A lysine sat on one helix of the target, its positive charge right beside an aspartate and about a turn away from an isoleucine and a leucine. The helix belonged to YwlE, a low molecular weight protein-tyrosine-phosphatase from Eubacteriales, and the binder was a nanobody (VHH). All structures and outcomes here were predicted by computer, and none was tested experimentally.

Target sequence: MRILFVCTGNTCRSCMAEAIFNNICYIKGINAFSAGISIVKNSVASENAVKVLKEDFNIDLNGRKAVQLTEKMLKDNDLILTMTKCIKEIILSAFPNLHNKVYTLNEYIGSEEDIIDPYGGDFIVYKNTILQLKDSIILLIEKLKEDKGIF

Starting nanobody: EVQLVESGGGVVQPGGSLRLSCAASGFTFSDYSMYWYRQAAGIERELIAYITSGGSTRYVDSVKGRFTISRDNSENTMYLQMNSLRAEDTGLYYCARTPDTFSSGRYTRDELFHWGQGTLVTVSS

Modelled complex:
Amino acid sequence: MRILFVCTGNTCRSCMAEAIFNNICYIKGINAFSAGISIVKNSVASENAVKVLKEDFNIDLNGRKAVQLTEKMLKDNDLILTMTKCIKEIILSAFPNLHNKVYTLNEYIGSEEDIIDPYGGDFIVYKNTILQLKDSIILLIEKLKEDKGIF
Amino acid sequence: EVQLVESGGGVVQPGGSLRLSCAASGFTFSDYSMYWYRQAAGIERELIAYITSGGSTRYVDSVKGRFTISRDNSENTMYLQMNSLRAEDTGLYYCARTPDTFSSGRYTRDELFHWGQGTLVTVSS
């Protein structure tokens, strides 16, 4: 099973979500990936995202290049989890036939909140974002286990 | 050393109520998200609810509207108020906290948390 996390630039939220999921997921055969709807060419994981992942998860994301979301990626992944409702609506406006597999992360786990965008914030803002992601991803993994990881 | 001690379990009739407590020591309680898990006989532990350091709460669908998680940071204690109890709520109830830092690699669920020893809840019909 392939899960795709999506944010705007793929330098903050979605790359952190990918890294956290792959680090803590105890279900065999499930892997996460991430992309951005609109990346800046040649951009990399933000300094604060790299720092917080190293401190809290001992993960080295330094130099990780942002990945542009493509239609092939949407087709190749079994579940698409966006960081915000706005991003979900952009994808479904372009690809309405994907409505069965595109959700916000928090909508999928039964919450109405979006994942806070840390862009332009200091390290404390990124720390709060990674804590929100950790708790949401723990609940996501429990939901995937209940659904036998495939629906 | 991190210690989590659950209490408040017991035997209750269906439709009854119980209040569980988790006393925490060995860490700065107010800095951590706290979790409730339960384990029925012969199955793995299942997440019920969590409460963030900032007090935000989340519940799994099976307990929404019946269970309430809360915390008192001045007493280093988390609570689970359980109302409208059902036979399927029977099990060992654990409080849990994630580690300070994670190692690289994949974890089992049991490796993701510091666990208490559990308190038994029996809902007898």
């Amino acid at each position: 099973m392939r899960i795709l996390f999506v944010c705007t630039g793929n330098t903050c939220r979605s790359c952190m979500a990918e890294a956290i999921f792959n680090n803590i997921c105890y279900i065999k055969g499930i892997n996460a990936f991430s992309a951005g709807i609109s990346i800046v060419k040649n951009s990399v994981a933000s300094e604060n995202a790299v720092k917080v992942l190293k401190e809290d998860f001992n993960i080295d994301l330094n130099g990780r290049k942002a990945v542009q979301l493509t239609e092939k990626m949407l087709k190749d992944n079994d579940l698409i989890l966006t960081m915000t409702k706005c991003i979900k609506e952009i994808i479904l406006s372009a690809f309405p036939n994907l409505h069965n597999k595109v959700y916000t992360l928090n909508e999928y786990i039964g919450s109405e909140e979006d994942i806070i965008d840390p862009y332009g914030g200091d390290f404390i803002v990124y720390k709060n974002t990674i804590l929100q992601l950790k708790d949401s991803i723990i609940l996501l993994i429990e939901k995937l286990k209940e659904d036998k990881g495939i629906f | 050393e991190v210690q989590l001690v659950e209490s408040g379990g017991g035997v209750v009739q269906p439709g009854g109520s119980l209040r569980l407590s988790c006393a925490a020591s060995g860490f700065t309680f107010s800095d951590y998200s706290m979790y409730w898990y339960r384990q029925a006989a012969g199955i793995e532990r299942e997440l019920i609810a969590y409460i963030t350091s900032g007090g935000s709460t989340r519940y799994v669908d099976s307990v929404k509207g019946r269970f309430t998680i809360s915390r008192d940071n001045s007493e280093n204690t988390m609570y689970l108020q359980m109302n409208s109890l059902r036979a399927e709520d029977t099990g060992l109830y654990y409080c849990a906290r994630t580690p300070d830092t994670f190692s690289s690699g994949r974890y089992t669920r049991d490796e993701l948390f510091h666990w208490g020893q559990g308190t038994l809840v029996t809902v007898s019909s």

Residues were numbered sequentially along each chain, not by an antibody scheme. Each design was made from, and compared with, the parent sequence, meaning the best one so far. The starting nanobody had no reliable placement on the target.

Thr98→Pro, near the start of the binder's CDR3 loop, was predicted to be deleterious. Proline removed a hydroxyl and a backbone NH, but neither version docked convincingly, so no contact could explain the loss.

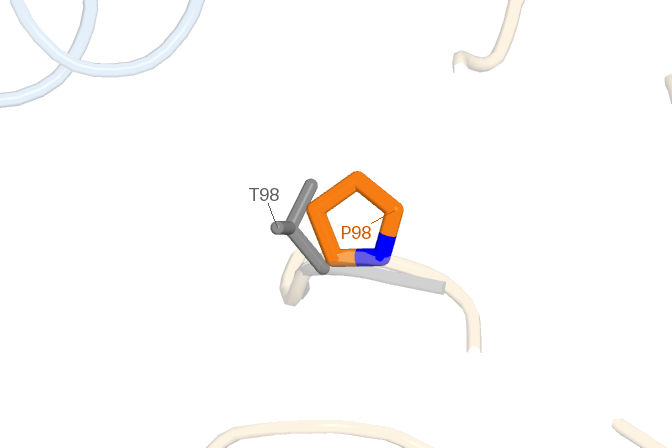
Thr98→Pro, with the old binder laid onto the new pose, the old side chain gray and the new one orange; target residues, blue in close-ups, were too distant to draw. Throughout, dashed lines are the polar contacts of just the one model drawn; only those that persist from model to model count as bonds in the text.

Phe102→Gln, further along CDR3, was also predicted to be deleterious. The pose remained uncertain, though trading an aromatic ring for a polar amide may have cost useful nonpolar surface.

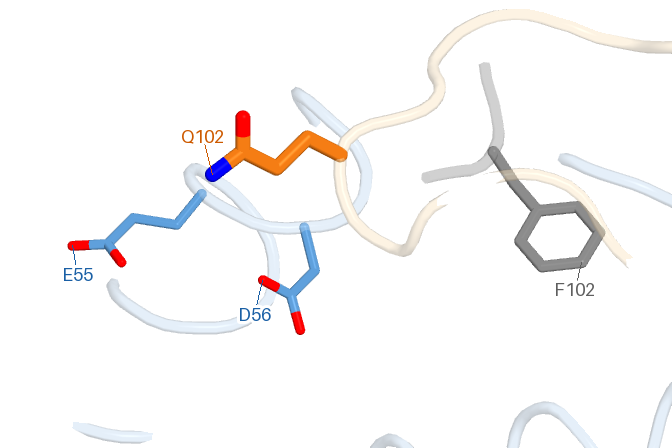
Phe102→Gln, with the old binder laid onto the new pose, and target Glu55 and Asp56.

In CDR2, Arg58→Tyr was predicted to be neutral and was not kept. The nanobody found no settled position with either the charged side chain or the aromatic one.

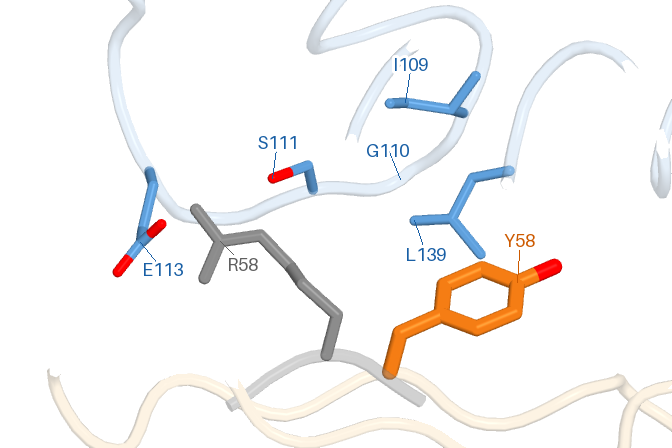
Arg58→Tyr with target Ile109, Gly110, Ser111, Glu113 and Leu139.

The CDR3 mutation Arg109→Trp was predicted to be deleterious. A flexible, charged side chain became a bulky ring system, and there was still no dependable interface to interpret.

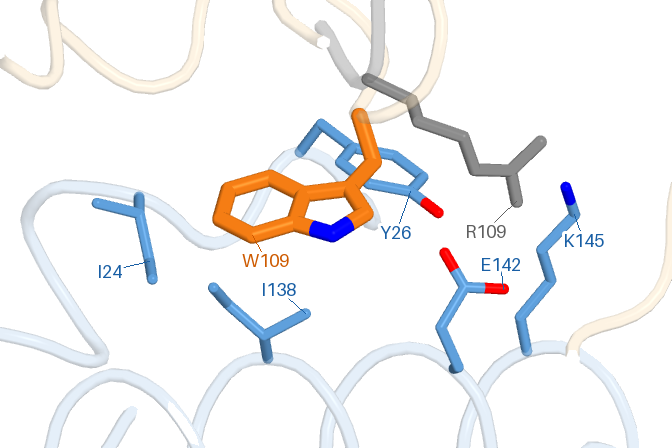
Arg109→Trp with target Ile24, Tyr26, Ile138, Glu142 and Lys145.

One residue earlier, Thr108→Leu was predicted to be deleterious. The larger, hydrophobic side chain left the binder's placement unresolved.

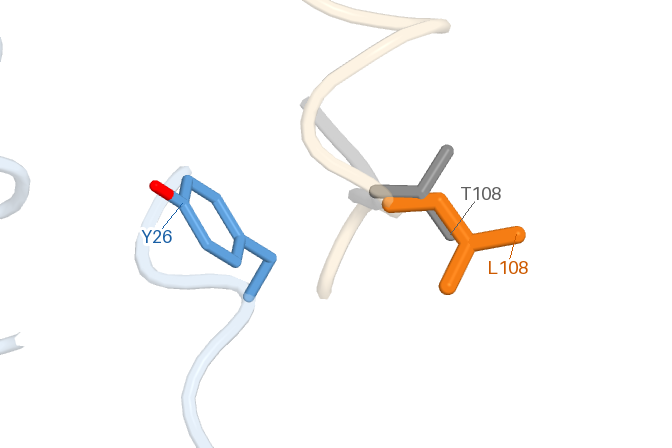
Thr108→Leu with target Tyr26.

Thr108→Met was likewise predicted to be deleterious. Both nonpolar replacements had now fared worse than threonine, which suggested a preference for something small or polar, although no trustworthy contacts backed this up.

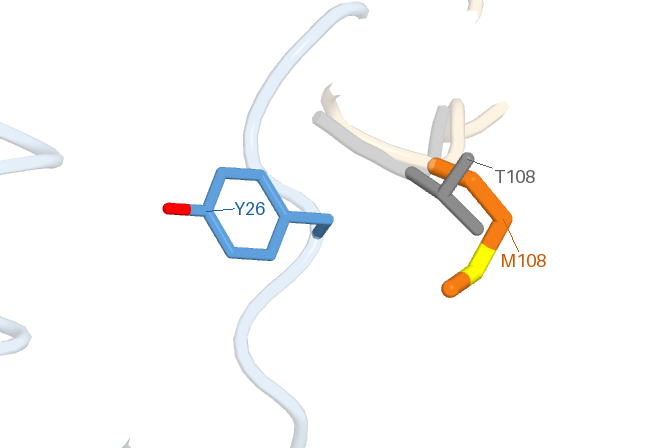
Thr108→Met with target Tyr26.

At the base of CDR3, Thr98→Phe was predicted to be deleterious. A large hydrophobic ring did no more than proline to establish a binding mode.

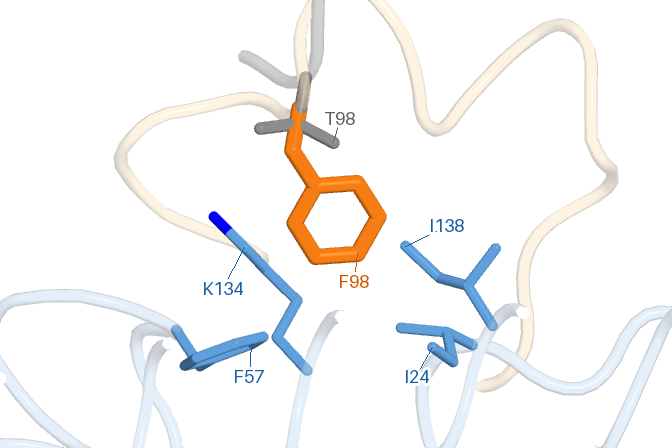
Thr98→Phe with target Ile24, Phe57, Lys134 and Ile138.

Thr101→Tyr, in the same loop, was predicted to be deleterious. It kept a hydroxyl but carried it on a much larger side chain, and the docking stayed ambiguous.

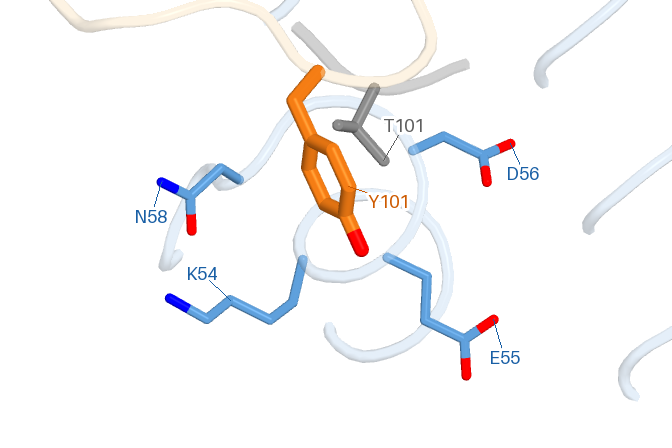
Thr101→Tyr with target Lys54, Glu55, Asp56 and Asn58.

Removing that side chain with Thr101→Gly was predicted to be deleterious too. Since both a larger and a smaller residue did worse, branched threonine may have helped shape the loop, but there was no firm pose to check this against.

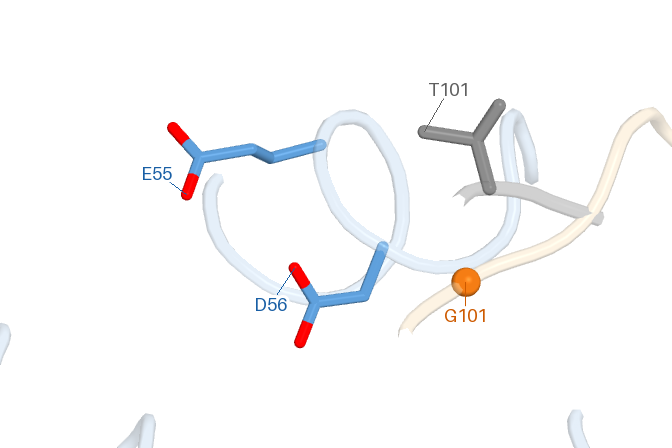
Thr101→Gly with target Glu55 and Asp56.

Arg106→Met, in the middle of CDR3, was predicted to be deleterious. Methionine kept much of arginine's length without its charge or hydrogen-bond donors. With the pose undetermined, the cause stayed open.

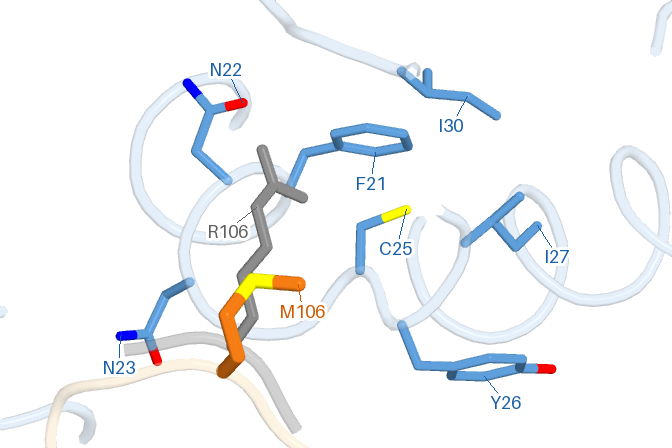
Arg106→Met with target residues including Phe21, Asn23, Tyr26 and Ile27.

Phe102→Pro was predicted to be deleterious, again without a credible placement. Proline and glutamine both lacked the aromatic ring, one possible reason that neither matched phenylalanine.

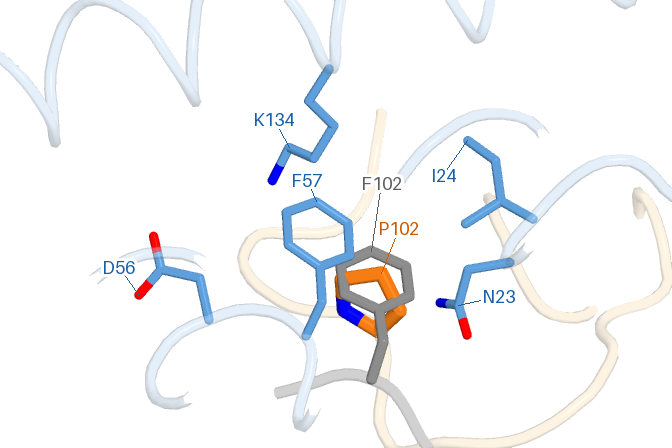
Phe102→Pro with target Asn23, Ile24, Asp56, Phe57 and Lys134.

Thr98→Asp was predicted to be deleterious. A negative charge at the base of CDR3 produced no defined interface, and the starting nanobody remained the parent sequence.

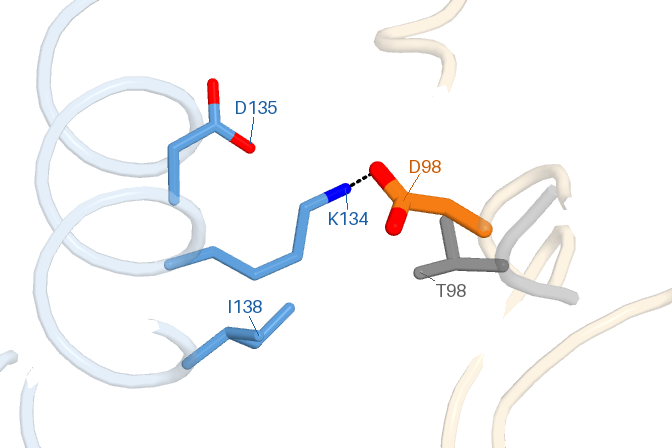
Thr98→Asp with target Lys134, Asp135 and Ile138.

Next along CDR3, Pro99→Tyr was predicted to be beneficial, and it was carried forward. The binder now had a pose clear enough to read, yet Tyr99 only grazed target Lys134. So little contact hardly explained the gain. Removing proline's backbone restraint may instead have let the loop take a more suitable shape.

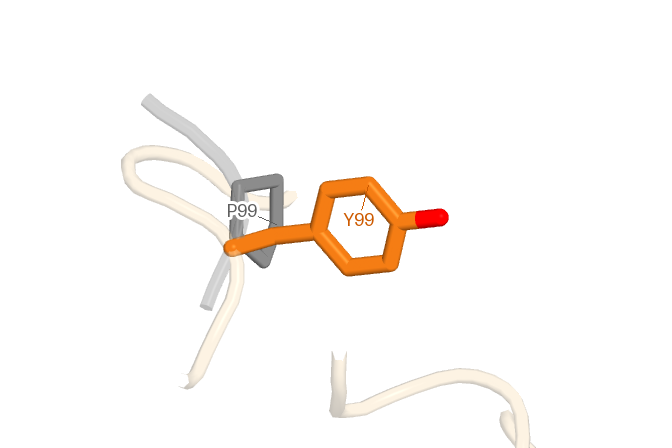
Pro99→Tyr, with no target residue near enough to draw.

On this new parent sequence, Arg58→Gln was predicted to be neutral and was not retained. In CDR2, Arg58 had formed a salt bridge with target Glu113, hydrogen-bonded to Ser111 and rested against Ser111 and Leu139. Glutamine instead lay against target Gly110 and hydrogen-bonded to its backbone. Either the new bond compensated for those lost, or the salt bridge had been worth little, as is common for charge pairs exposed to water.

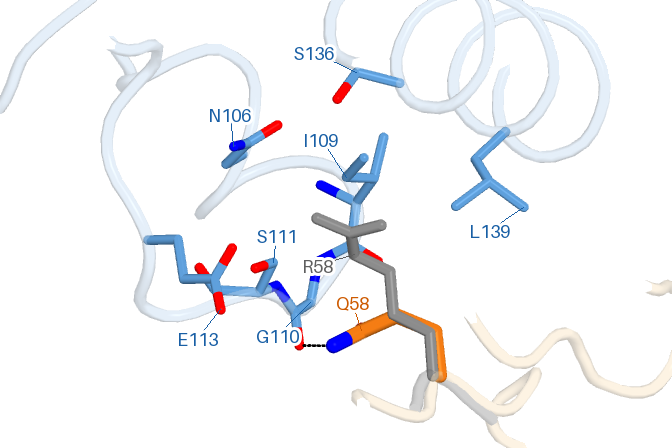
Arg58→Gln with target residues including Gly110, Ser111, Glu113 and Leu139.

The double mutation Arg58→Tyr/Thr98→Arg was predicted to be strongly beneficial, and both changes entered the parent sequence. Tyr58 gave up arginine's contacts with target Ser111, Glu113 and Leu139, and only brushed Lys143 and Glu146. In CDR3, Thr98 had hydrogen-bonded to target Lys134. Arg98 lay along Lys134, Asp135 and Ile138 and formed a salt bridge with Asp135. Its long stem and charged tip plausibly suited this mixed helical surface, despite bringing a positive charge close to that of Lys134.

The pose also shifted. Binder Tyr35 exchanged a hydrogen bond to target Asp135 for packing against Leu139, binder Tyr50 gained a hydrogen bond to the backbone of target Ile109, and binder Val60 met target Glu146. Framework residues Tyr37 and Leu47 lost their packing against target Glu142. The earlier neutral result for Arg58→Tyr came from a different parent sequence, and Thr98→Arg was never tried alone, so the gain could be assigned only to the pair.

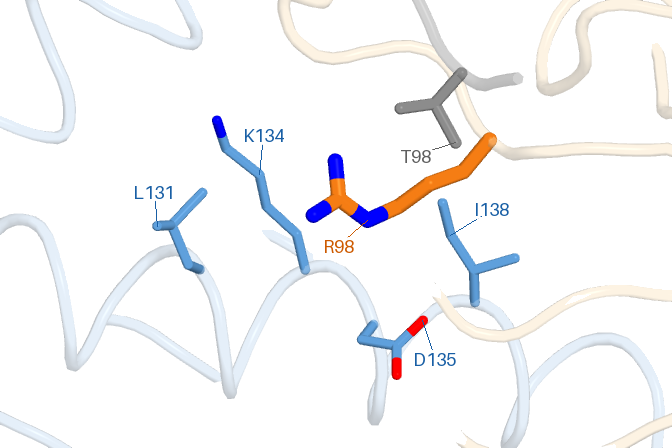
Thr98→Arg with target Leu131, Lys134, Asp135 and Ile138.

Ser103→Tyr, in CDR3, was predicted to be beneficial and was kept. Serine had scarcely reached target Phe57 and Asn58. Tyrosine settled against Asp56, Phe57 and Asn58 and hydrogen-bonded to the backbone of Glu55. Here a target helix ran into a loop, the kind of place where backbone carbonyls are often left available, and a residue offering both a broad ring and hydrogen bonding probably fitted it well.

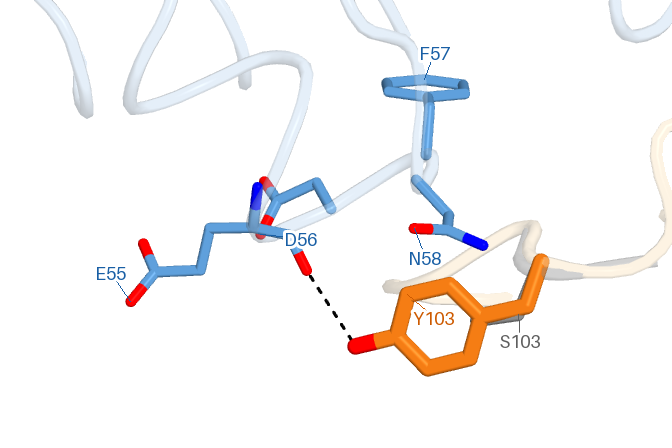
Ser103→Tyr with target Glu55, Asp56, Phe57 and Asn58.

Tyr107→Leu, also in CDR3, was predicted to be strongly deleterious and was discarded. The tyrosine had packed against target Asn23 and Ile24, whereas leucine made only glancing contact with these and Tyr26. Elsewhere, binder Arg106 gained a backbone-to-backbone hydrogen bond with target Asn23, and binder Arg109 a salt bridge with target Glu142, but these did not rescue the design. The reach and flat face of the ring seemed to matter more than hydrophobic character alone.

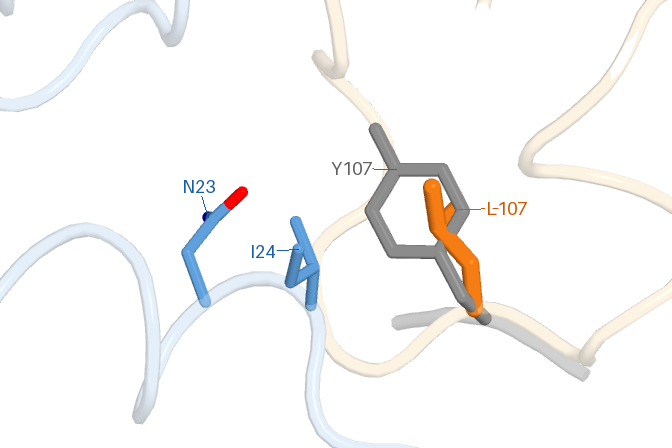
Tyr107→Leu with target Asn23 and Ile24.

The best design overall carried Arg58→Tyr/Thr98→Arg/Pro99→Tyr/Ser103→Tyr. Together these mutations were predicted to be strongly beneficial relative to the start, although confidence in the modelled interface was only moderate.

Final nanobody: EVQLVESGGGVVQPGGSLRLSCAASGFTFSDYSMYWYRQAAGIERELIAYITSGGSTYYVDSVKGRFTISRDNSENTMYLQMNSLRAEDTGLYYCARRYDTFYSGRYTRDELFHWGQGTLVTVSS

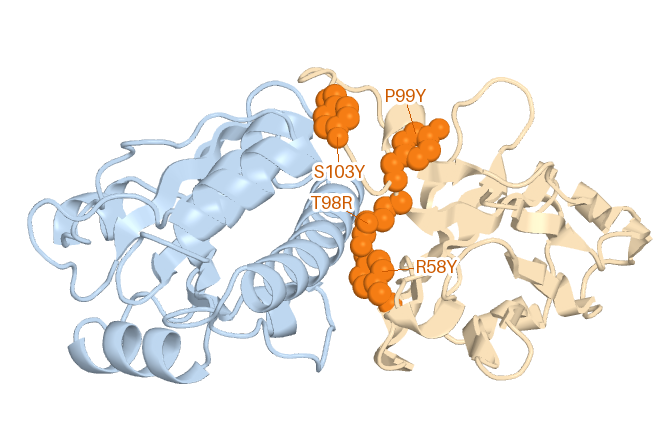
The whole final complex, with the target pale blue, the binder pale orange and the side chains that differ from the start as orange spheres.

The predictions favored a binder whose CDR3 spread aromatic and other large side chains over neighboring patches of the target. Binder Phe102 lay against target Ile24 and Phe57 and made a backbone-to-backbone hydrogen bond with Asp56, while binder Tyr103 covered the target's Glu55 to Asn58 stretch and binder Thr101 also met Asp56. Binder Tyr107, Arg109 and Leu112 shared the patch formed by target Asn23, Ile24 and Tyr26.

Along the target helix bearing Lys134, the favored arrangement matched acidic residues with polar partners and hydrophobic residues with rings. Binder Arg98 paired with target Asp135, and binder Tyr37 hydrogen-bonded to Glu142. The binder's Tyr35 and Tyr50 covered target Leu139, and its Phe113 covered Ile138. Binder position 99 did better with tyrosine than with proline, apparently for indirect reasons, and position 58 tolerated charged, amide and aromatic side chains.

The clearest thing to avoid, by these predictions, was trading the ring at binder position 107 for leucine. Weaker evidence, from designs with no reliable pose, argued against proline, phenylalanine or aspartate at 98, and for keeping the binder's small polar threonines at 101 and 108, its arginines at 106 and 109, and its aromatic ring at 102.